# Nanobody variants against UDP-glucose 4-epimerase

The target was UDP-glucose 4-epimerase.

Target sequence: MKRLSSTPKALEVVTMLEDKFGRLMFYQAGGCCEGTQPQCFEEGGFYLRTGDVCIGQIKDFKFWIDKDLFEYWKFSHFELDVVDGFGPGGFSLETPYGKTFKVNYTLFSPDELDQLEPISRFGED

Starting nanobody (numbered sequentially, not by an antibody scheme): QLQLVESGGGLVQAGGSMRLSCAASRNIENYQMGWHRQAPGKQRELVAKISDVGIMYADSVKGRFTISRDNTKNTVYLQMNSLKVEDTAVYYCAAQSFRELETYWGQGTQVTVSS

Every structure and outcome below reflects a computed picture of the interface, and none was measured in a laboratory.

## The binder's CDR loops

The first mutant carried K49Y in CDR2. The starting binder could not be placed reliably on the target, so K49 had no assignable partners. In the prediction, K49Y appeared to impair binding. The mutant's placement was also uncertain, leaving it unclear whether the lost positive charge or the added ring was responsible.

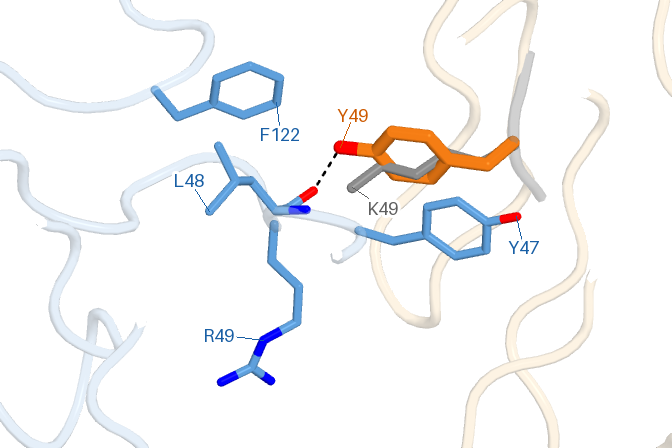
Binder change K49Y near target Y47, L48, R49 and F122, with the earlier binder laid onto the new pose (old side chain gray, new side chain orange, target residues blue). Dashes in these pictures mark polar contacts in a single prediction; the text counts only contacts that most of the models share.

G34K put a long, charged side chain in place of a CDR1 glycine whose contacts were likewise unknown. With G34K in place, the binder was predicted to underperform the running best, which was still the starting design. No dependable pose emerged. Lysine may have been hard to accommodate where there had been no side chain.

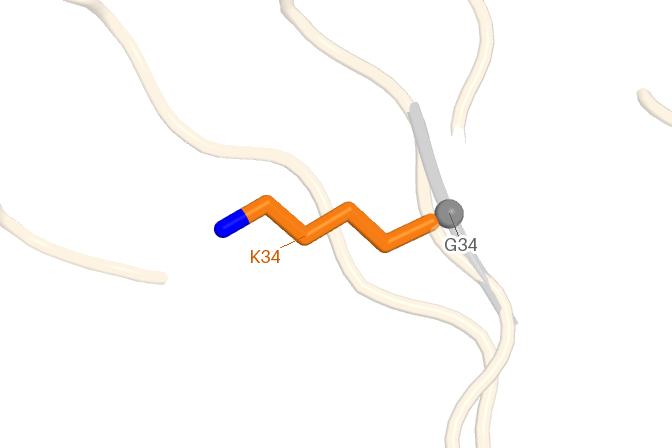
Binder change G34K, with no target residue close enough to be drawn.

K49F returned to the CDR2 lysine, this time with an aromatic ring lacking a hydroxyl. Predicted engagement of the target waned, and the binding geometry remained unresolved. Since tyrosine and phenylalanine both fared worse, lysine's charge or flexibility probably suited this position better than a rigid ring.

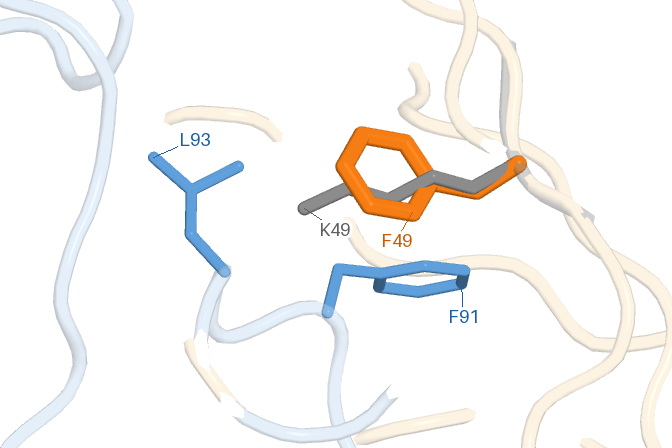
Binder change K49F near target F91 and L93, with the earlier binder laid onto the new pose.

The next mutant combined R99E and T103R, reversing one CDR3 charge and adding another at positions with no established partners. Introducing the pair brought a decline in predicted binding. There were no trustworthy contacts to explain it, and neither change could be blamed alone.

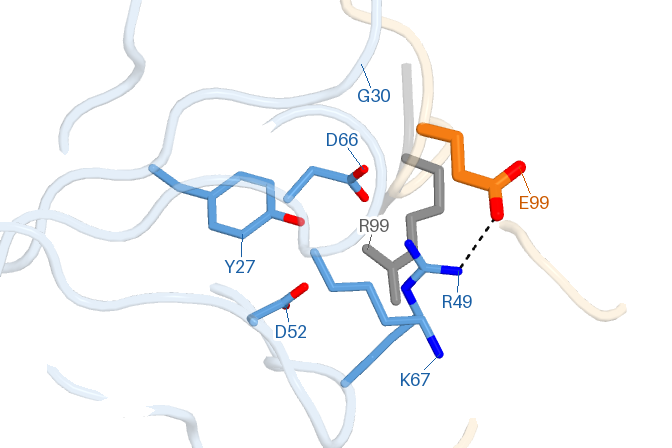
Binder change R99E, with target residues including Y27, R49, D52 and D66.

M56V replaced a flexible CDR2 methionine, also without defined contacts, with a shorter, branched residue. It appeared to have essentially no effect on modelled binding and was not carried forward. The complex was still poorly defined, so the tie said little about what this position preferred.

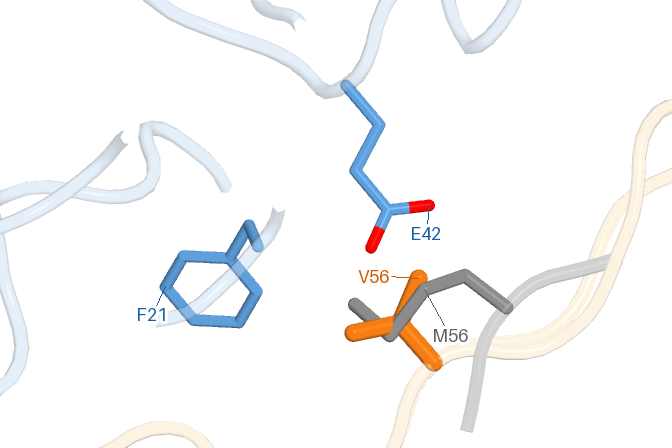
Binder change M56V near target F21 and E42.

L101Q and T103W made one CDR3 position polar and another much bulkier, and neither original residue had a known partner. With both in place, the binder was predicted to underperform the running best. Its placement stayed ambiguous. Loss of the hydrophobic leucine and crowding by tryptophan were both possible causes.

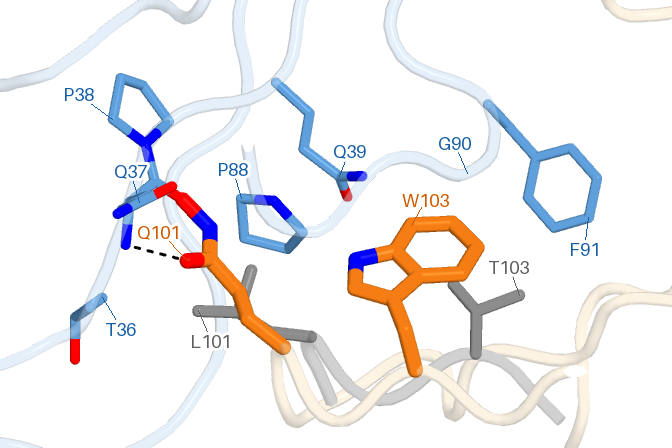
Binder changes L101Q and T103W, with target residues including T36, Q39, G90 and F91.

V53L lengthened a CDR2 side chain by one carbon, at a site where valine's contacts were undetermined. Predicted engagement of the target intensified greatly, and this mutant became the running best. The binder now adopted a well-defined pose, with L53 resting against target G45, F46 and Y47. Leucine branches farther from the backbone than valine, which may have let it reach this largely aromatic loop.

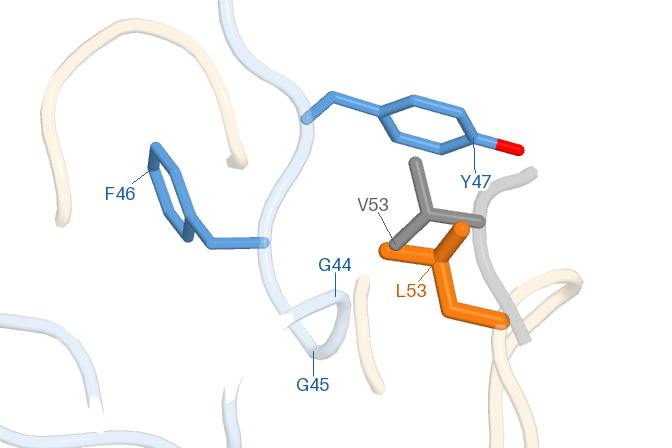
Binder change V53L beside target G44, G45, F46 and Y47.

## The target loop from G45 to Y47

On the V53L background, F98W enlarged a CDR3 ring that lay against target F46 and Y47. The change appeared to impair modelled binding severely, and the binder no longer had a reliable pose. The larger indole probably did not fit the space that phenylalanine had occupied beside the loop.

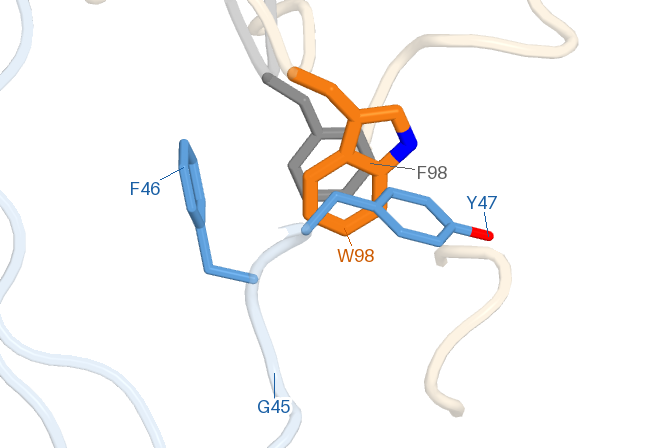
Binder change F98W near target G45, F46 and Y47, with the variant laid onto the earlier design's pose.

L53I and S97L came together. Binder L53 had contacted target G45, F46 and Y47, whereas S97 in CDR3 had only grazed F46. With both changes in place, the binder was predicted to fall far short of the running best, and its position became uncertain. Isoleucine restored valine-like branching next to the backbone, while leucine added bulk at a small polar site. Either could have disturbed the fit.

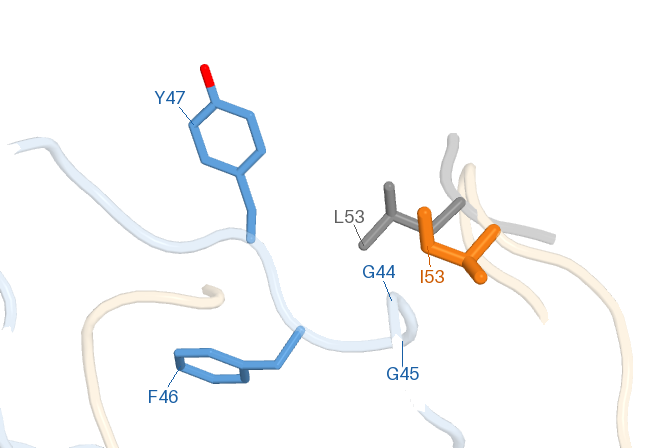
Binder change L53I beside target G44, G45, F46 and Y47.

## CDR3 and the surface around target F91

A94M lengthened a small CDR3 residue that sat against target F91. Predicted engagement of the target waned sharply, and no credible pose remained. Alanine likely left room for the target's ring to approach the binder, a space that methionine would have filled.

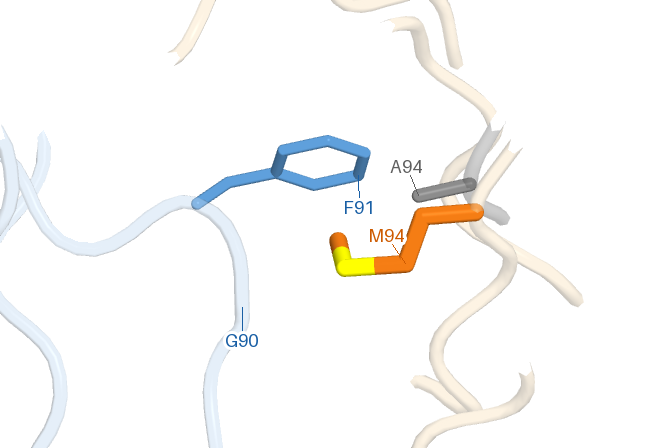
Binder change A94M near target G90 and F91.

Q96R replaced a CDR3 glutamine that hydrogen-bonded to target Q39 and leaned on F91. Introducing it gave an improvement in predicted binding, and it joined V53L in the running best. R96 kept the F91 contact, reached target F41, and hydrogen-bonded to the backbone of G45 instead of to Q39. Arginine plausibly suited the site because its long side chain can lie along aromatic rings while donating a hydrogen bond at its tip.

The pose also shifted, so the gain may not have been purely local. Binder L46 and M56 met target P96, and binder F98 met target G45. Meanwhile, binder H36 and L46 lost their packing against target F91, and binder L53 drew away from target G45.

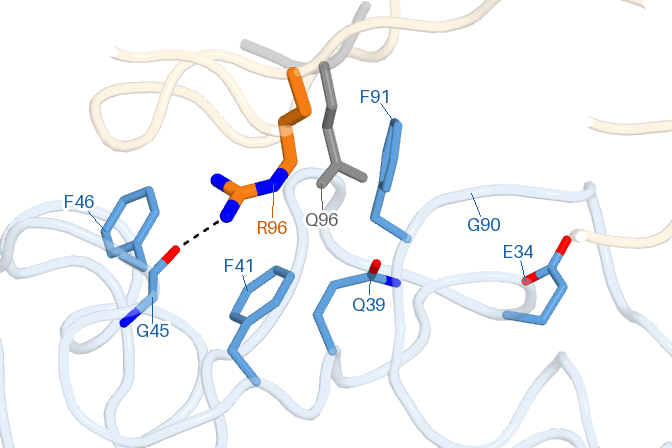
Binder change Q96R, with target residues including Q39, F41, G45 and F91.

The following mutant paired the reversion R96Q with L101A. Binder R96 had engaged target F41, G45 and F91, while L101 had nestled among target Y27, A29, Q39, F41 and F46. Together the changes appeared to impair predicted binding greatly. Q96 recovered its hydrogen bond to target Q39 and still touched F91, but A101 contacted only target T36, and binder T103 lost F91. Given the preceding result, the reversion probably explained part of the decline. Removing leucine from a largely hydrophobic patch likely added to it, although L101A was not tested alone.

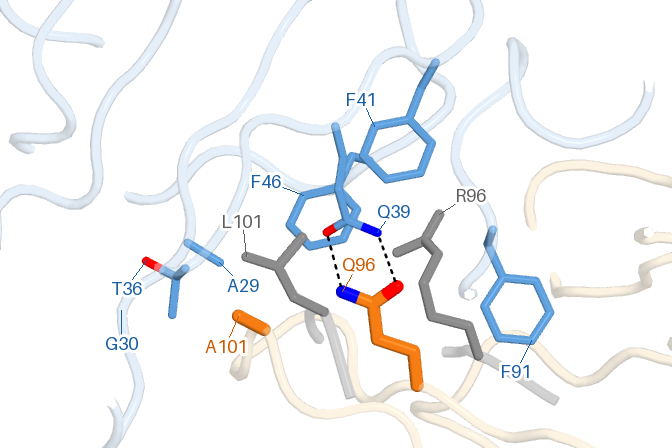
Binder changes L101A and R96Q, with target residues including T36, Q39, F41, F46 and F91.

## Contacts at target F21 and Y47

M56F and R99Y placed aromatic rings in CDR2 and CDR3. Binder M56 had touched target F21 and P96, and R99 had lain against target Y47. With the pair in place, the binder was predicted to outperform the running best, and both changes were kept. F56 retained F21 and exchanged P96 for target Y97, Y99 stayed on Y47, and binder H36 regained its packing against target F91. Ring-to-ring contact may have helped at either site, but the contributions could not be separated.

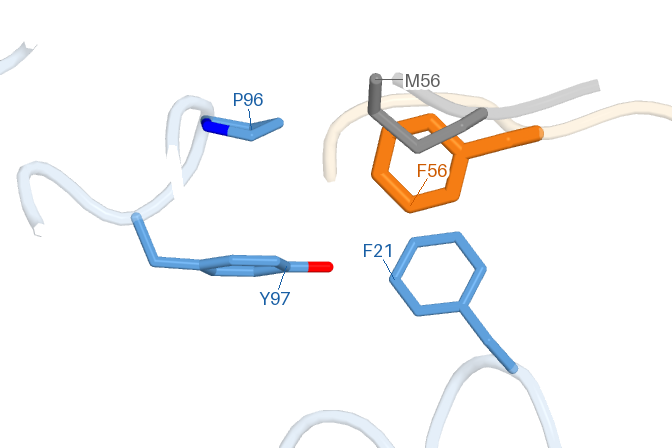
Binder change M56F near target F21, P96 and Y97.

F98L removed a CDR3 ring that contacted target G45 and Y47, at a residue whose backbone hydrogen-bonded to that of Y47. Predicted engagement of the target waned. L98 kept the same partners and the backbone bond, so the contacts alone did not explain the loss. Taken with F98W, the result suggested that phenylalanine offered a useful flat surface without tryptophan's extra bulk.

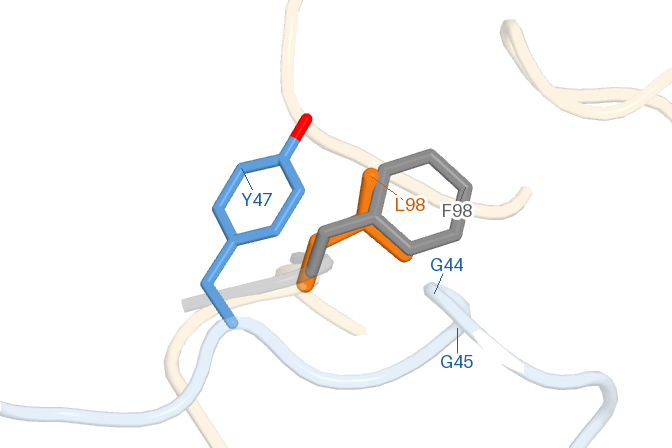
Binder change F98L beside target G44, G45 and Y47.

## CDR1 and CDR3 beside target G90 and F91

M33L altered a CDR1 residue that only brushed target F91. Introducing it produced no appreciable shift in predicted binding, and methionine was retained. L33 was just as peripheral, and a new contact between binder N30 and target Y47 brought no evident benefit. A conservative hydrophobic swap was probably tolerated because this side chain contributed little to the interface.

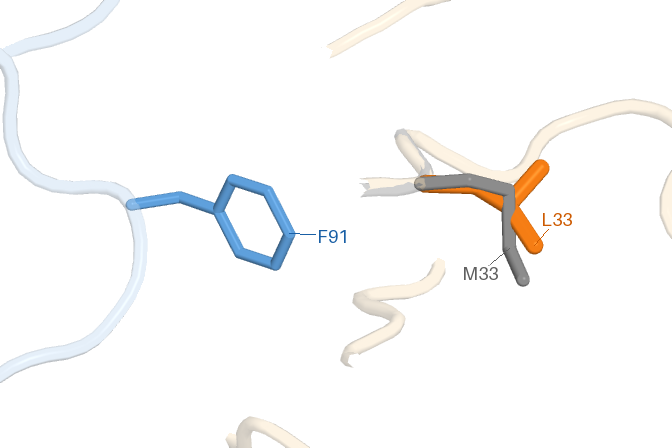
Binder change M33L near target F91.

Q32F in CDR1 was combined with T103P in CDR3. Binder Q32 had rested on target F91, and T103 on both G90 and F91. The pair appeared to impair modelled binding severely. F32 kept F91 and added target G45, but P103 held only F91, and binder W105 also lost its contact with G90. Proline restricts the backbone and lacks an amide hydrogen, so it may have distorted the end of CDR3. Crowding by the new ring at position 32 could not be excluded.

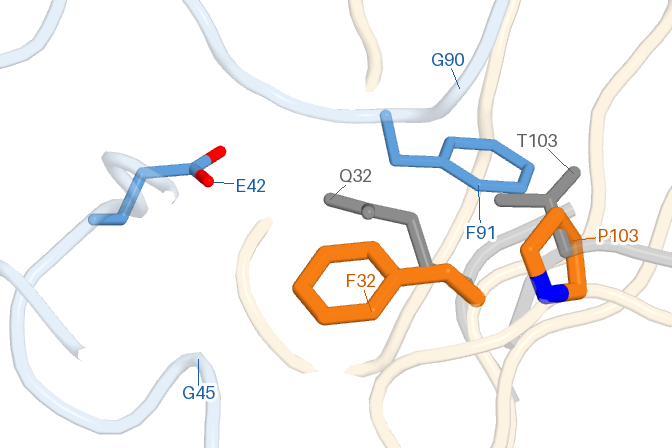
Binder changes Q32F and T103P near target E42, G45, G90 and F91.

## The interface as a whole

The best design overall carried V53L, M56F, Q96R and R99Y. It was predicted to bind far better than the starting nanobody, through a well-defined interface.

Final sequence: QLQLVESGGGLVQAGGSMRLSCAASRNIENYQMGWHRQAPGKQRELVAKISDLGIFYADSVKGRFTISRDNTKNTVYLQMNSLKVEDTAVYYCAARSFYELETYWGQGTQVTVSS

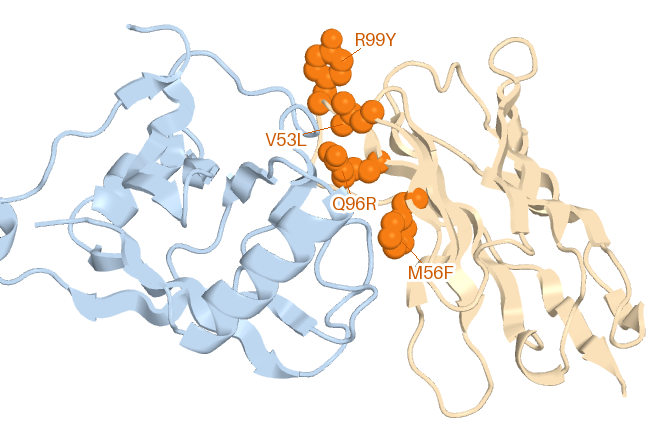
The whole final complex, with the target pale blue, the binder pale orange and the side chains that differ from the start shown as orange spheres.

The predictions favored a binder that covered the target's aromatic residues with closely fitting side chains. Target F91 was surrounded by binder Q32, H36, K49, A94, R96 and T103, with W105 against the adjacent G90. Binder F98 and Y99 met target Y47, binder L101 lay among target Y27, Q39, F41 and F46, and binder F56 and L46 covered target F21, P96 and Y97. Polar links included a salt bridge from binder K49 to target E42, and hydrogen bonds from binder H36, Q43, R96 and F98 to the backbone of target G90, F86, G45 and Y47, respectively.

On the binder, single changes supported lysine at 49, a small alanine at 94, a long hydrogen-bonding arginine at 96 and phenylalanine at 98. They also strongly supported leucine at 53, even though it was not among the final interface contacts. Paired changes pointed less directly to aromatic rings at 56 and 99, leucine at 101 and threonine at 103. The predictions argued against aromatic rings at 49, lysine at 34, added bulk at 94, and either a larger ring or an aliphatic residue at 98. They also disfavored the combinations that put isoleucine at 53, made 101 small or polar, or placed a bulky residue or proline at 103.